Interviewer: The target is an XRE family transcriptional regulator from Rhizobium: MDAKEIFGWNLRKARIAKGLTQEALALEADVDRAYLGRIERGKENVTINVIEMLSRKLDAPLDKLFQVPPKDEPKPLPLKAGRRPGKRV

The starting binder is a nanobody, numbered sequentially along its chain: QVQLQESGGGLVQAGGSLRLSCAASGITFSDSLLAWYRQTPGKQRERIAIISSSGGTYYVDSVKGRFTISRDDAKNTMYLQMNSLIPEDTAVYYCNLRLHSSGHIENFWGRGTQVTVSS

Backbone model:
């Protein structure tokens, strides 16, 4: 796993642990949901400023976001996105 | 050079309606987050409506049910339909485009259009 994949993996874990859908985190972070989705899949070479902003929104320490996942750790399952895909305050 | 141009503002009686437009040039909407902000004198701009590239929308409580944001990516234009206007809606309205490119975020603003709601 490269650094983008490690960050994306741990970001998804941290978001799910907070009970946030991608749309809810995208709303809080003021970013497009599709962009956040690409970050979580390790497809975006994000800046350090974007990394710090997401760390703060999730209250997830930077060292935790760059922890290499155990080899056998299953991919974090998505939360069920009800009928609230960014319409909820 | 990216330019955003708002139109459709003006004076309207309370209870009336306006439709704001925001046309973009020098950029396409594609993966952009689009938003409407408004500002009254002496206050910070507030984000009142957003629409994602996938069409998901969000509104602040003060406009929910009265305002509708939409986008037409083929025309590079975003809209705000404002119904049941009240004097508290009087503000300068700004369109905002957040472009997600090369792992960073670029933020573009229109010049604003005045909306005045008379009682």
């Amino acid at each position: 796993m490269d650094a983008k994949e490690i960050f994306g993996w741990n970001l998804r874990k941290a978001r799910i642990a907070k009970g946030l859908t991608q749309e809810a985190l995208a709303l809080e972070a003021d970013v497009d949901r599709a962009y956040l989705g690409r970050i979580e899949r390790g497809k975006e070479n994000v800046t350090i400023n974007v990394i710090e902003m997401l760390s703060r929104k999730l209250d997830a320490p930077l060292d935790k976001l760059f922890q290499v996942p155990p080899k056998d750790e299953p991919k974090p399952l998505p939360l069920k996105a009800g009928r609230r895909p960014g319409k909820r305050v | 050079q990216v330019q955003l141009q708002e139109s459709g503002g003006g004076l309207v009686q309370a209870g009336g309606s306006l439709r704001l437009s925001c046309a973009a040039s020098g950029i396409t909407f594609s993966d952009s987050l689009l938003a409407w902000y408004r500002q009254t004198p002496g206050k910070q701009r507030e984000r009142i409506a957003i629409i994602s590239s996938s069409g998901g929308t969000y509104y602040v409580d003060s406009v929910k049910g009265r305002f509708t944001i939409s986008r037409d990516d083929a025309k590079n234009t975003m809209y705000l339909q404002m119904n049941s206007l009240i004097p508290e809606d009087t503000a300068v309205y700004y369109c905002n485009l957040r472009l997600h490119s090369s792992g960073h975020i670029e933020n573009f603003w229109g010049r604003g259009t005045q909306v005045t709601v008379s009682s």

How does it sit?

Designer: Every structure and outcome here is computed, not measured. The binder gathers around the target's loop from Asp30 to Asp32. Its Arg47 and Arg98 form salt bridges with Asp30, Leu33 lies against the loop, and Ser53 and His100 hydrogen-bond to Asp32. On either side, its Tyr58 rests on target Leu27, and its Gly103 backbone bonds to target Tyr35, Glu44 and Thr47.

Interviewer: Would a candidate with tyrosine in place of Thr57 and lysine in place of Ser102 outcompete this baseline?

Designer: Plausibly not; they look evenly matched. Position 57 in CDR2 has no lasting contact either way, and 102 in CDR3 only grazes target Glu44 and Asn45. The baseline stays.

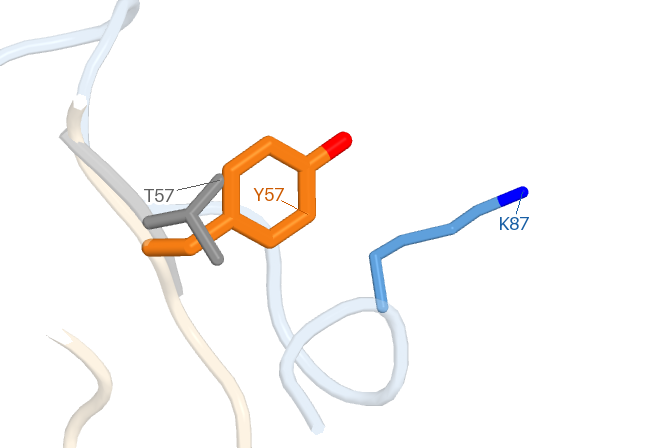
Tyrosine in place of Thr57 with target Lys87; close-ups show old side chains gray, new ones orange and target residues blue. These views use one predicted model apiece and draw its polar contacts as dashes; only those that persist from model to model count as bonds in the text.

Interviewer: Would tyrosine in place of Leu33 and isoleucine in place of Ser53 compromise the hold?

Designer: Yes, probably, and no reliable pose emerges. Tyrosine may crowd the target loop where CDR1's leucine fits, while isoleucine lacks the hydroxyl serine offers target Asp32. Either could be responsible.

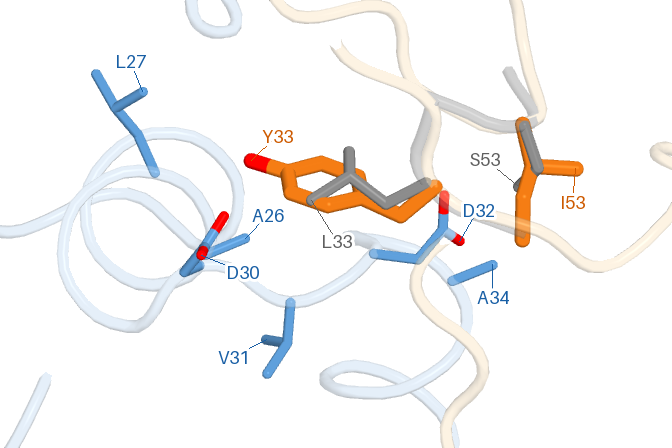
Tyrosine in place of Leu33 and isoleucine in place of Ser53, overlaid on the earlier pose, with target Leu27 and Asp30 to Asp32.

Interviewer: Does histidine in place of Ser53, with tryptophan in place of Gly103, compromise recognition?

Designer: Yes, recognition is predicted to suffer, and the placement becomes uncertain. Both small residues hydrogen-bond to the target through their backbones, a close approach that bulky rings could obstruct.

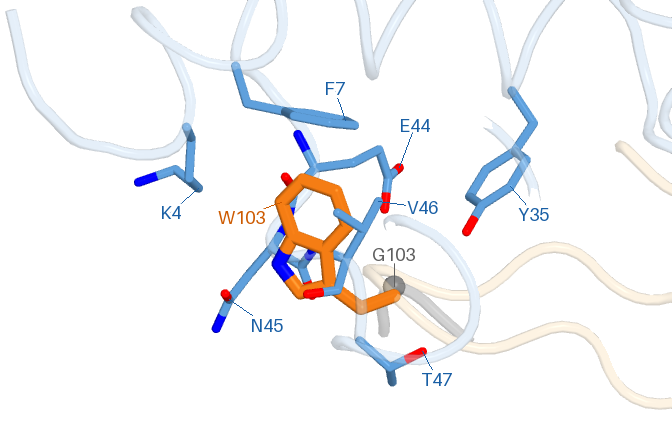
Tryptophan in place of Gly103, overlaid on the earlier pose, with target Tyr35 and Glu44 to Thr47.

Interviewer: Do isoleucines in place of Tyr58 and His100 strengthen or weaken the complex?

Designer: They are predicted to weaken it, leaving no dependable pose. The binder loses one ring against target Leu27 and another against Val31, Asp32 and Tyr35. Branched side chains may cover those surfaces poorly.

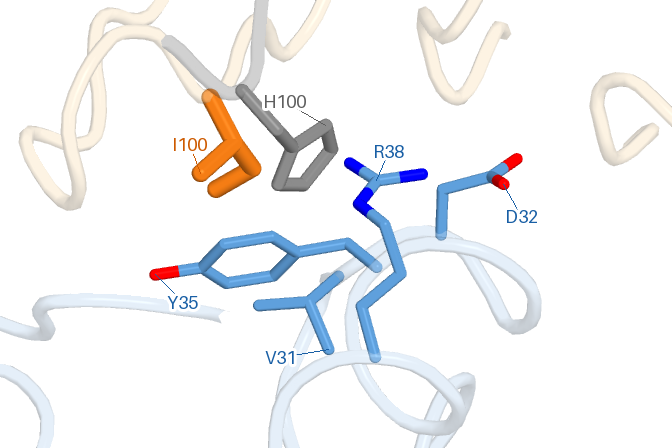
Isoleucine in place of His100, with target Val31, Asp32, Tyr35 and Arg38.

Interviewer: Would threonine in place of Arg98 beat the baseline?

Designer: No, plausibly it would lose. The model cannot place it confidently. Threonine is short and neutral, so losing this CDR3 salt bridge to target Asp30 is the likely cause.

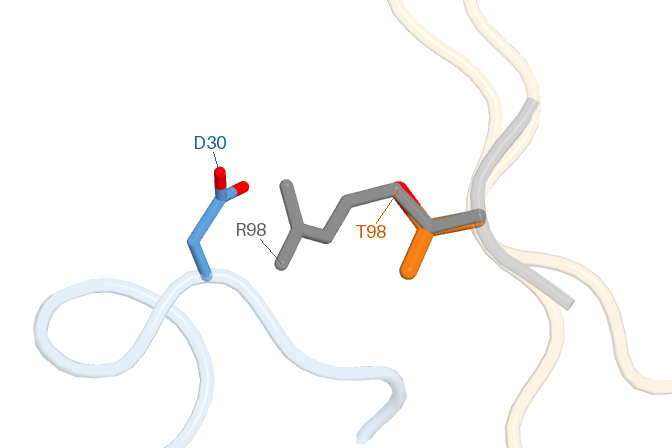
Threonine in place of Arg98, overlaid on the earlier pose, with target Asp30.

Interviewer: Would threonines in place of Ser32 and Gly103 loosen the hold?

Designer: Yes, they likely would, and the pose is unresolved. The binder's Ser32 only brushes the target, so I suspect the branched side chain at 103 disturbs the backbone bonds, though this pair cannot establish that.

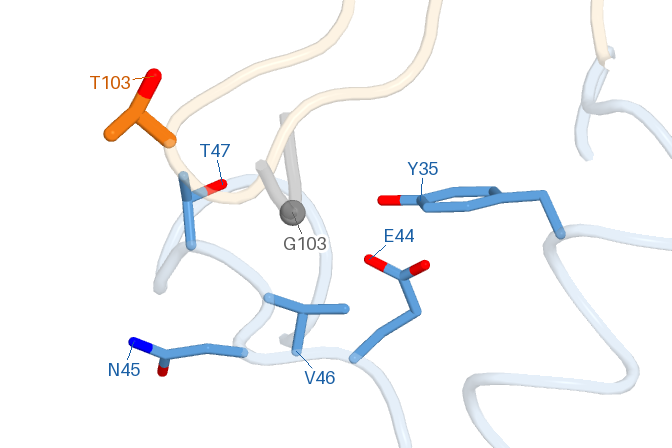
Threonine in place of Gly103, overlaid on the earlier pose, with target Tyr35 and Glu44 to Thr47.

Interviewer: Is recognition compromised by lysine in place of Tyr58 and tyrosine in place of His100?

Designer: No, it looks unaffected in the model. Lys58 trades packing on target Leu27 for a salt bridge with Glu28. Tyr100 keeps histidine's packing, with its hydrogen bond moving to the target's Asp30 backbone. The binder's Gly103 loses its bonds to Tyr35 and Thr47, so gains and losses may cancel. The baseline stands.

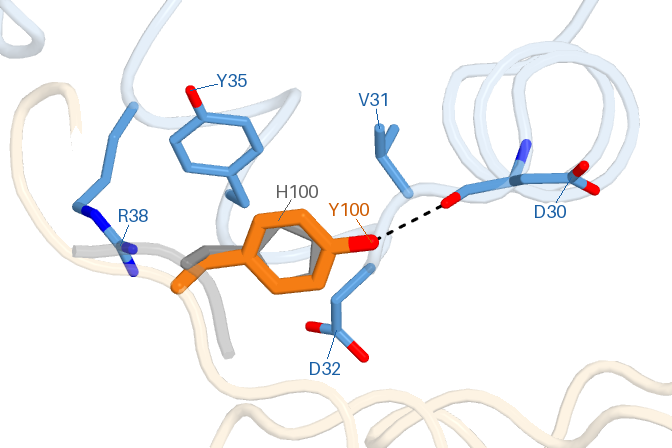
Tyrosine in place of His100, with target Asp30 to Asp32, Tyr35 and Arg38.

Interviewer: Is the complex stronger or weaker with methionine in place of Tyr59 and asparagine in place of Arg98?

Designer: Weaker, by prediction, with no trustworthy pose. Tyr59 has no steady contact with the target, while asparagine, like threonine, removes the charge facing target Asp30. That seems the likelier explanation.

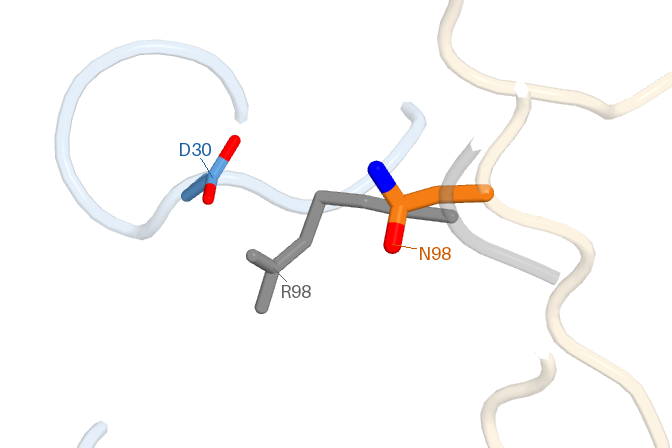
Asparagine in place of Arg98, with target Asp30.

Interviewer: Would lysine in place of Arg98 outcompete the baseline?

Designer: Yes, plausibly it would. Lysine gives up arginine's hydrogen bond to the target's Asp30 backbone but keeps the packing and salt bridge, and the binder's framework Arg47 gains a bond to the target's Leu27 backbone. A slimmer positive side chain may let the surfaces settle together. This becomes the baseline.

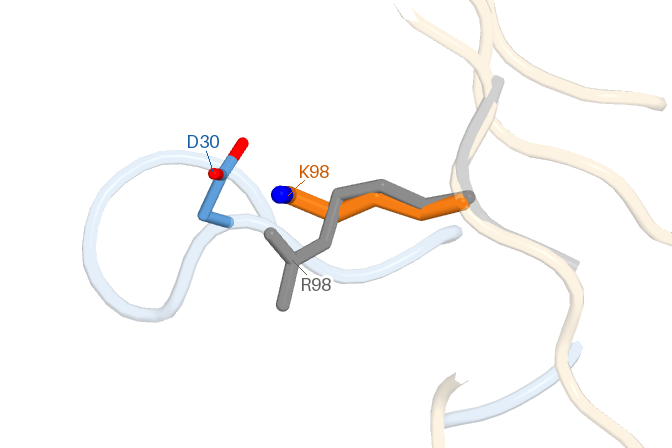
Lysine in place of Arg98, with target Asp30.

Interviewer: Would phenylalanines in place of Ser52 and His100 compromise the hold?

Designer: Unlikely; it would probably tighten. Ser52 in CDR2 hardly meets the target, whereas Phe52 lies against Glu23, Ala26, Leu27, Asp32 and Arg33. Phe100 keeps histidine's packing without its hydrogen bond. The pose shifts, bringing binder Ile50 onto target Leu27 and Tyr58 onto Glu23, while Gly103 loses its bond to Thr47. Burying more surface may explain the gain, but the mutations cannot be credited separately. Both carry forward.

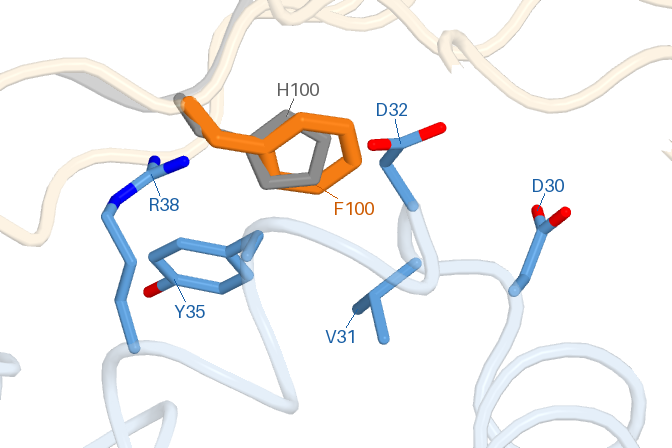
Phenylalanine in place of His100, with target Asp30 to Asp32, Tyr35 and Arg38.

Interviewer: Does arginine in place of Asp31, with threonine in place of Ser102, compromise recognition?

Designer: No, predicted recognition is unchanged. The binder's Asp31 salt bridge to target Arg38 disappears, suggesting that this CDR1 contact contributes little. Thr102 stays peripheral, like serine. Neither is kept here.

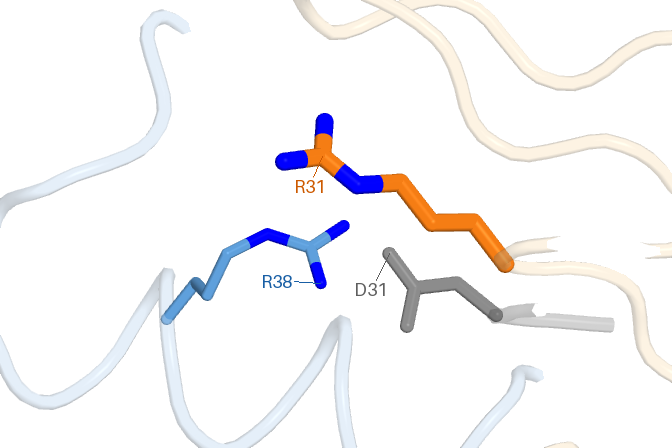
Arginine in place of Asp31, with target Arg38.

Interviewer: Does glutamine in place of Tyr58 strengthen or weaken the complex?

Designer: It is expected to weaken it. Glutamine still hydrogen-bonds to target Glu23 and touches Leu27, but no longer packs against Glu23. The ring's broader surface may be what is missed.

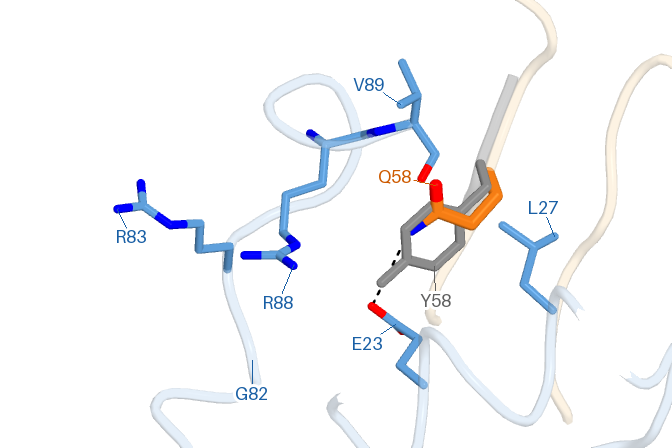
Glutamine in place of Tyr58, with target residues including Glu23 and Leu27.

Interviewer: Would a candidate with isoleucine in place of Leu33 and tyrosine in place of Ile105 outcompete the baseline?

Designer: No, plausibly it would lose by a wide margin, and no convincing pose appears. Isoleucine branches nearer the backbone, which could spoil the fit on the target's Asp30 loop. Tyrosine may be too large where CDR3's Ile105 meets target Val50.

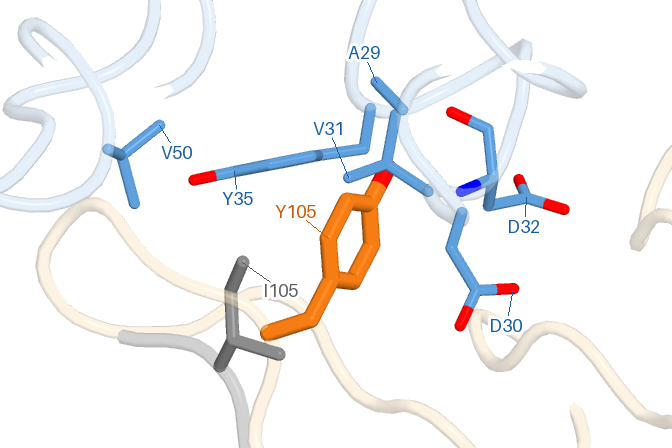
Tyrosine in place of Ile105, overlaid on the earlier pose, with target residues including Tyr35 and Val50.

Interviewer: Would valine in place of Ile50 and threonine in place of Ser102 loosen the hold?

Designer: Unlikely; it would probably grow firmer. Binder Val50 still packs on target Leu27, and Thr102 has no lasting contact. The binder's Gly103 regains its backbone bond to Thr47, while Tyr58 leaves Glu23. These contacts don't clearly explain the gain. Both mutations join the baseline.

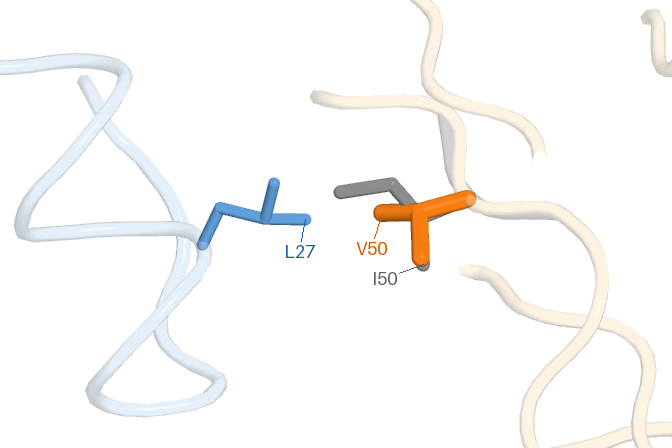
Valine in place of Ile50, with target Leu27.

Interviewer: Is recognition compromised by glutamine in place of Asp31 and histidine in place of Leu33?

Designer: Yes, the prediction says so. Binder Asp31 by now only skims target Arg38, and glutamine has no steady contact. His33 keeps leucine's packing and adds a hydrogen bond to target Asp30, so the contacts don't explain the loss. Burying a polar ring may be costly.

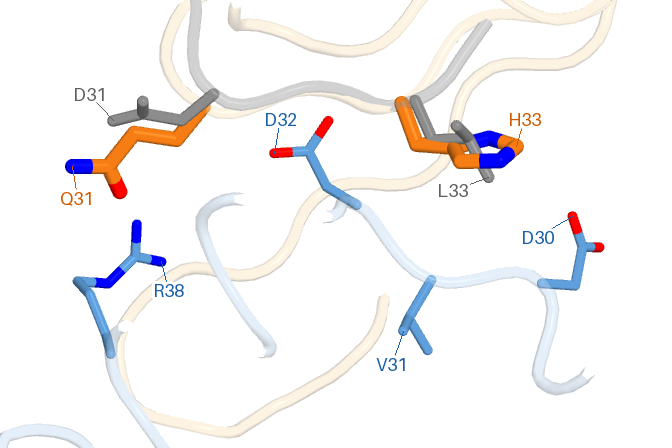
Histidine in place of Leu33 and glutamine in place of Asp31, with target Asp30 to Asp32 and Arg38.

Interviewer: Do asparagine in place of Ser32 and alanine in place of Gly56 strengthen or weaken the complex?

Designer: Neither, as modelled. Both positions remain marginal, beside target Asp32 and Glu23 respectively. Binder Phe52 loses contact with Arg33, and Gly103 its bond to Tyr35, at no evident cost. The baseline stays.

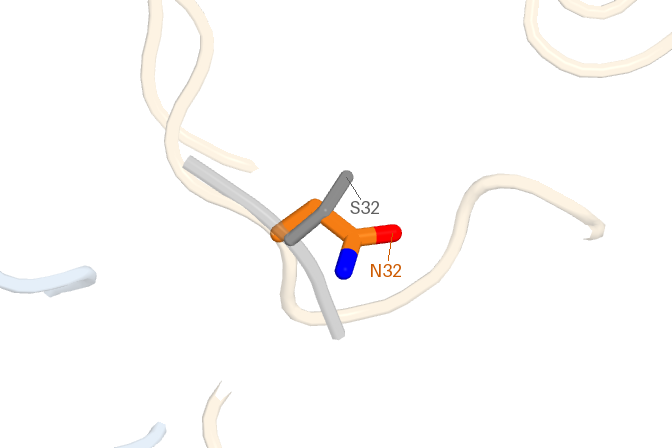
Asparagine in place of Ser32, with no target residue close enough to draw.

Interviewer: Which design comes out best?

Designer: The one carrying Val50, Phe52, Lys98, Phe100 and Thr102. It is predicted to bind far better than the start, with moderate confidence in its interface: QVQLQESGGGLVQAGGSLRLSCAASGITFSDSLLAWYRQTPGKQRERIAVIFSSGGTYYVDSVKGRFTISRDDAKNTMYLQMNSLIPEDTAVYYCNLKLFSTGHIENFWGRGTQVTVSS

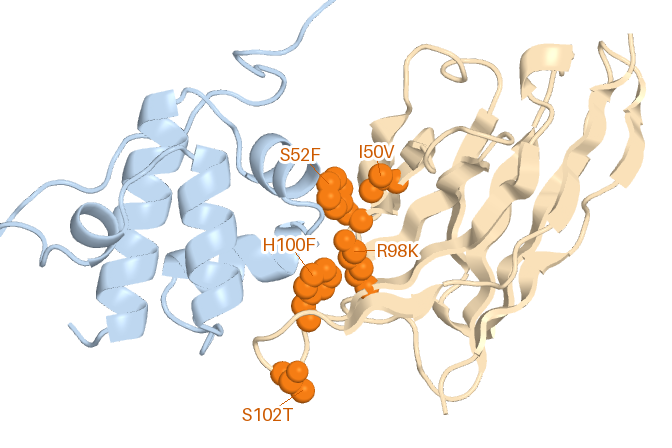
The final complex, with the target pale blue, the binder pale orange and changed side chains as orange spheres.

Interviewer: What does this target want from a binder?

Designer: The predictions favor positive charge at target Asp30, supplied by binder Arg47 and Lys98, with a hydrogen bond from Tyr37. They favor nonpolar and aromatic cover nearby: the binder's Leu33 on that loop, Val50, Phe52 and Tyr58 around target Leu27, Phe100 against Val31 and Tyr35, and Ile105 on the target's own Val50. Binder Ser53 and Gly103 seem best left small for close hydrogen bonding.

They argue against short neutral residues at binder position 98 and glutamine at 58. Replacing Leu33, Ser53, Gly103 or Ile105 also fares poorly, though only in paired mutations. Extra hydrogen bonds alone do not guarantee better predicted binding.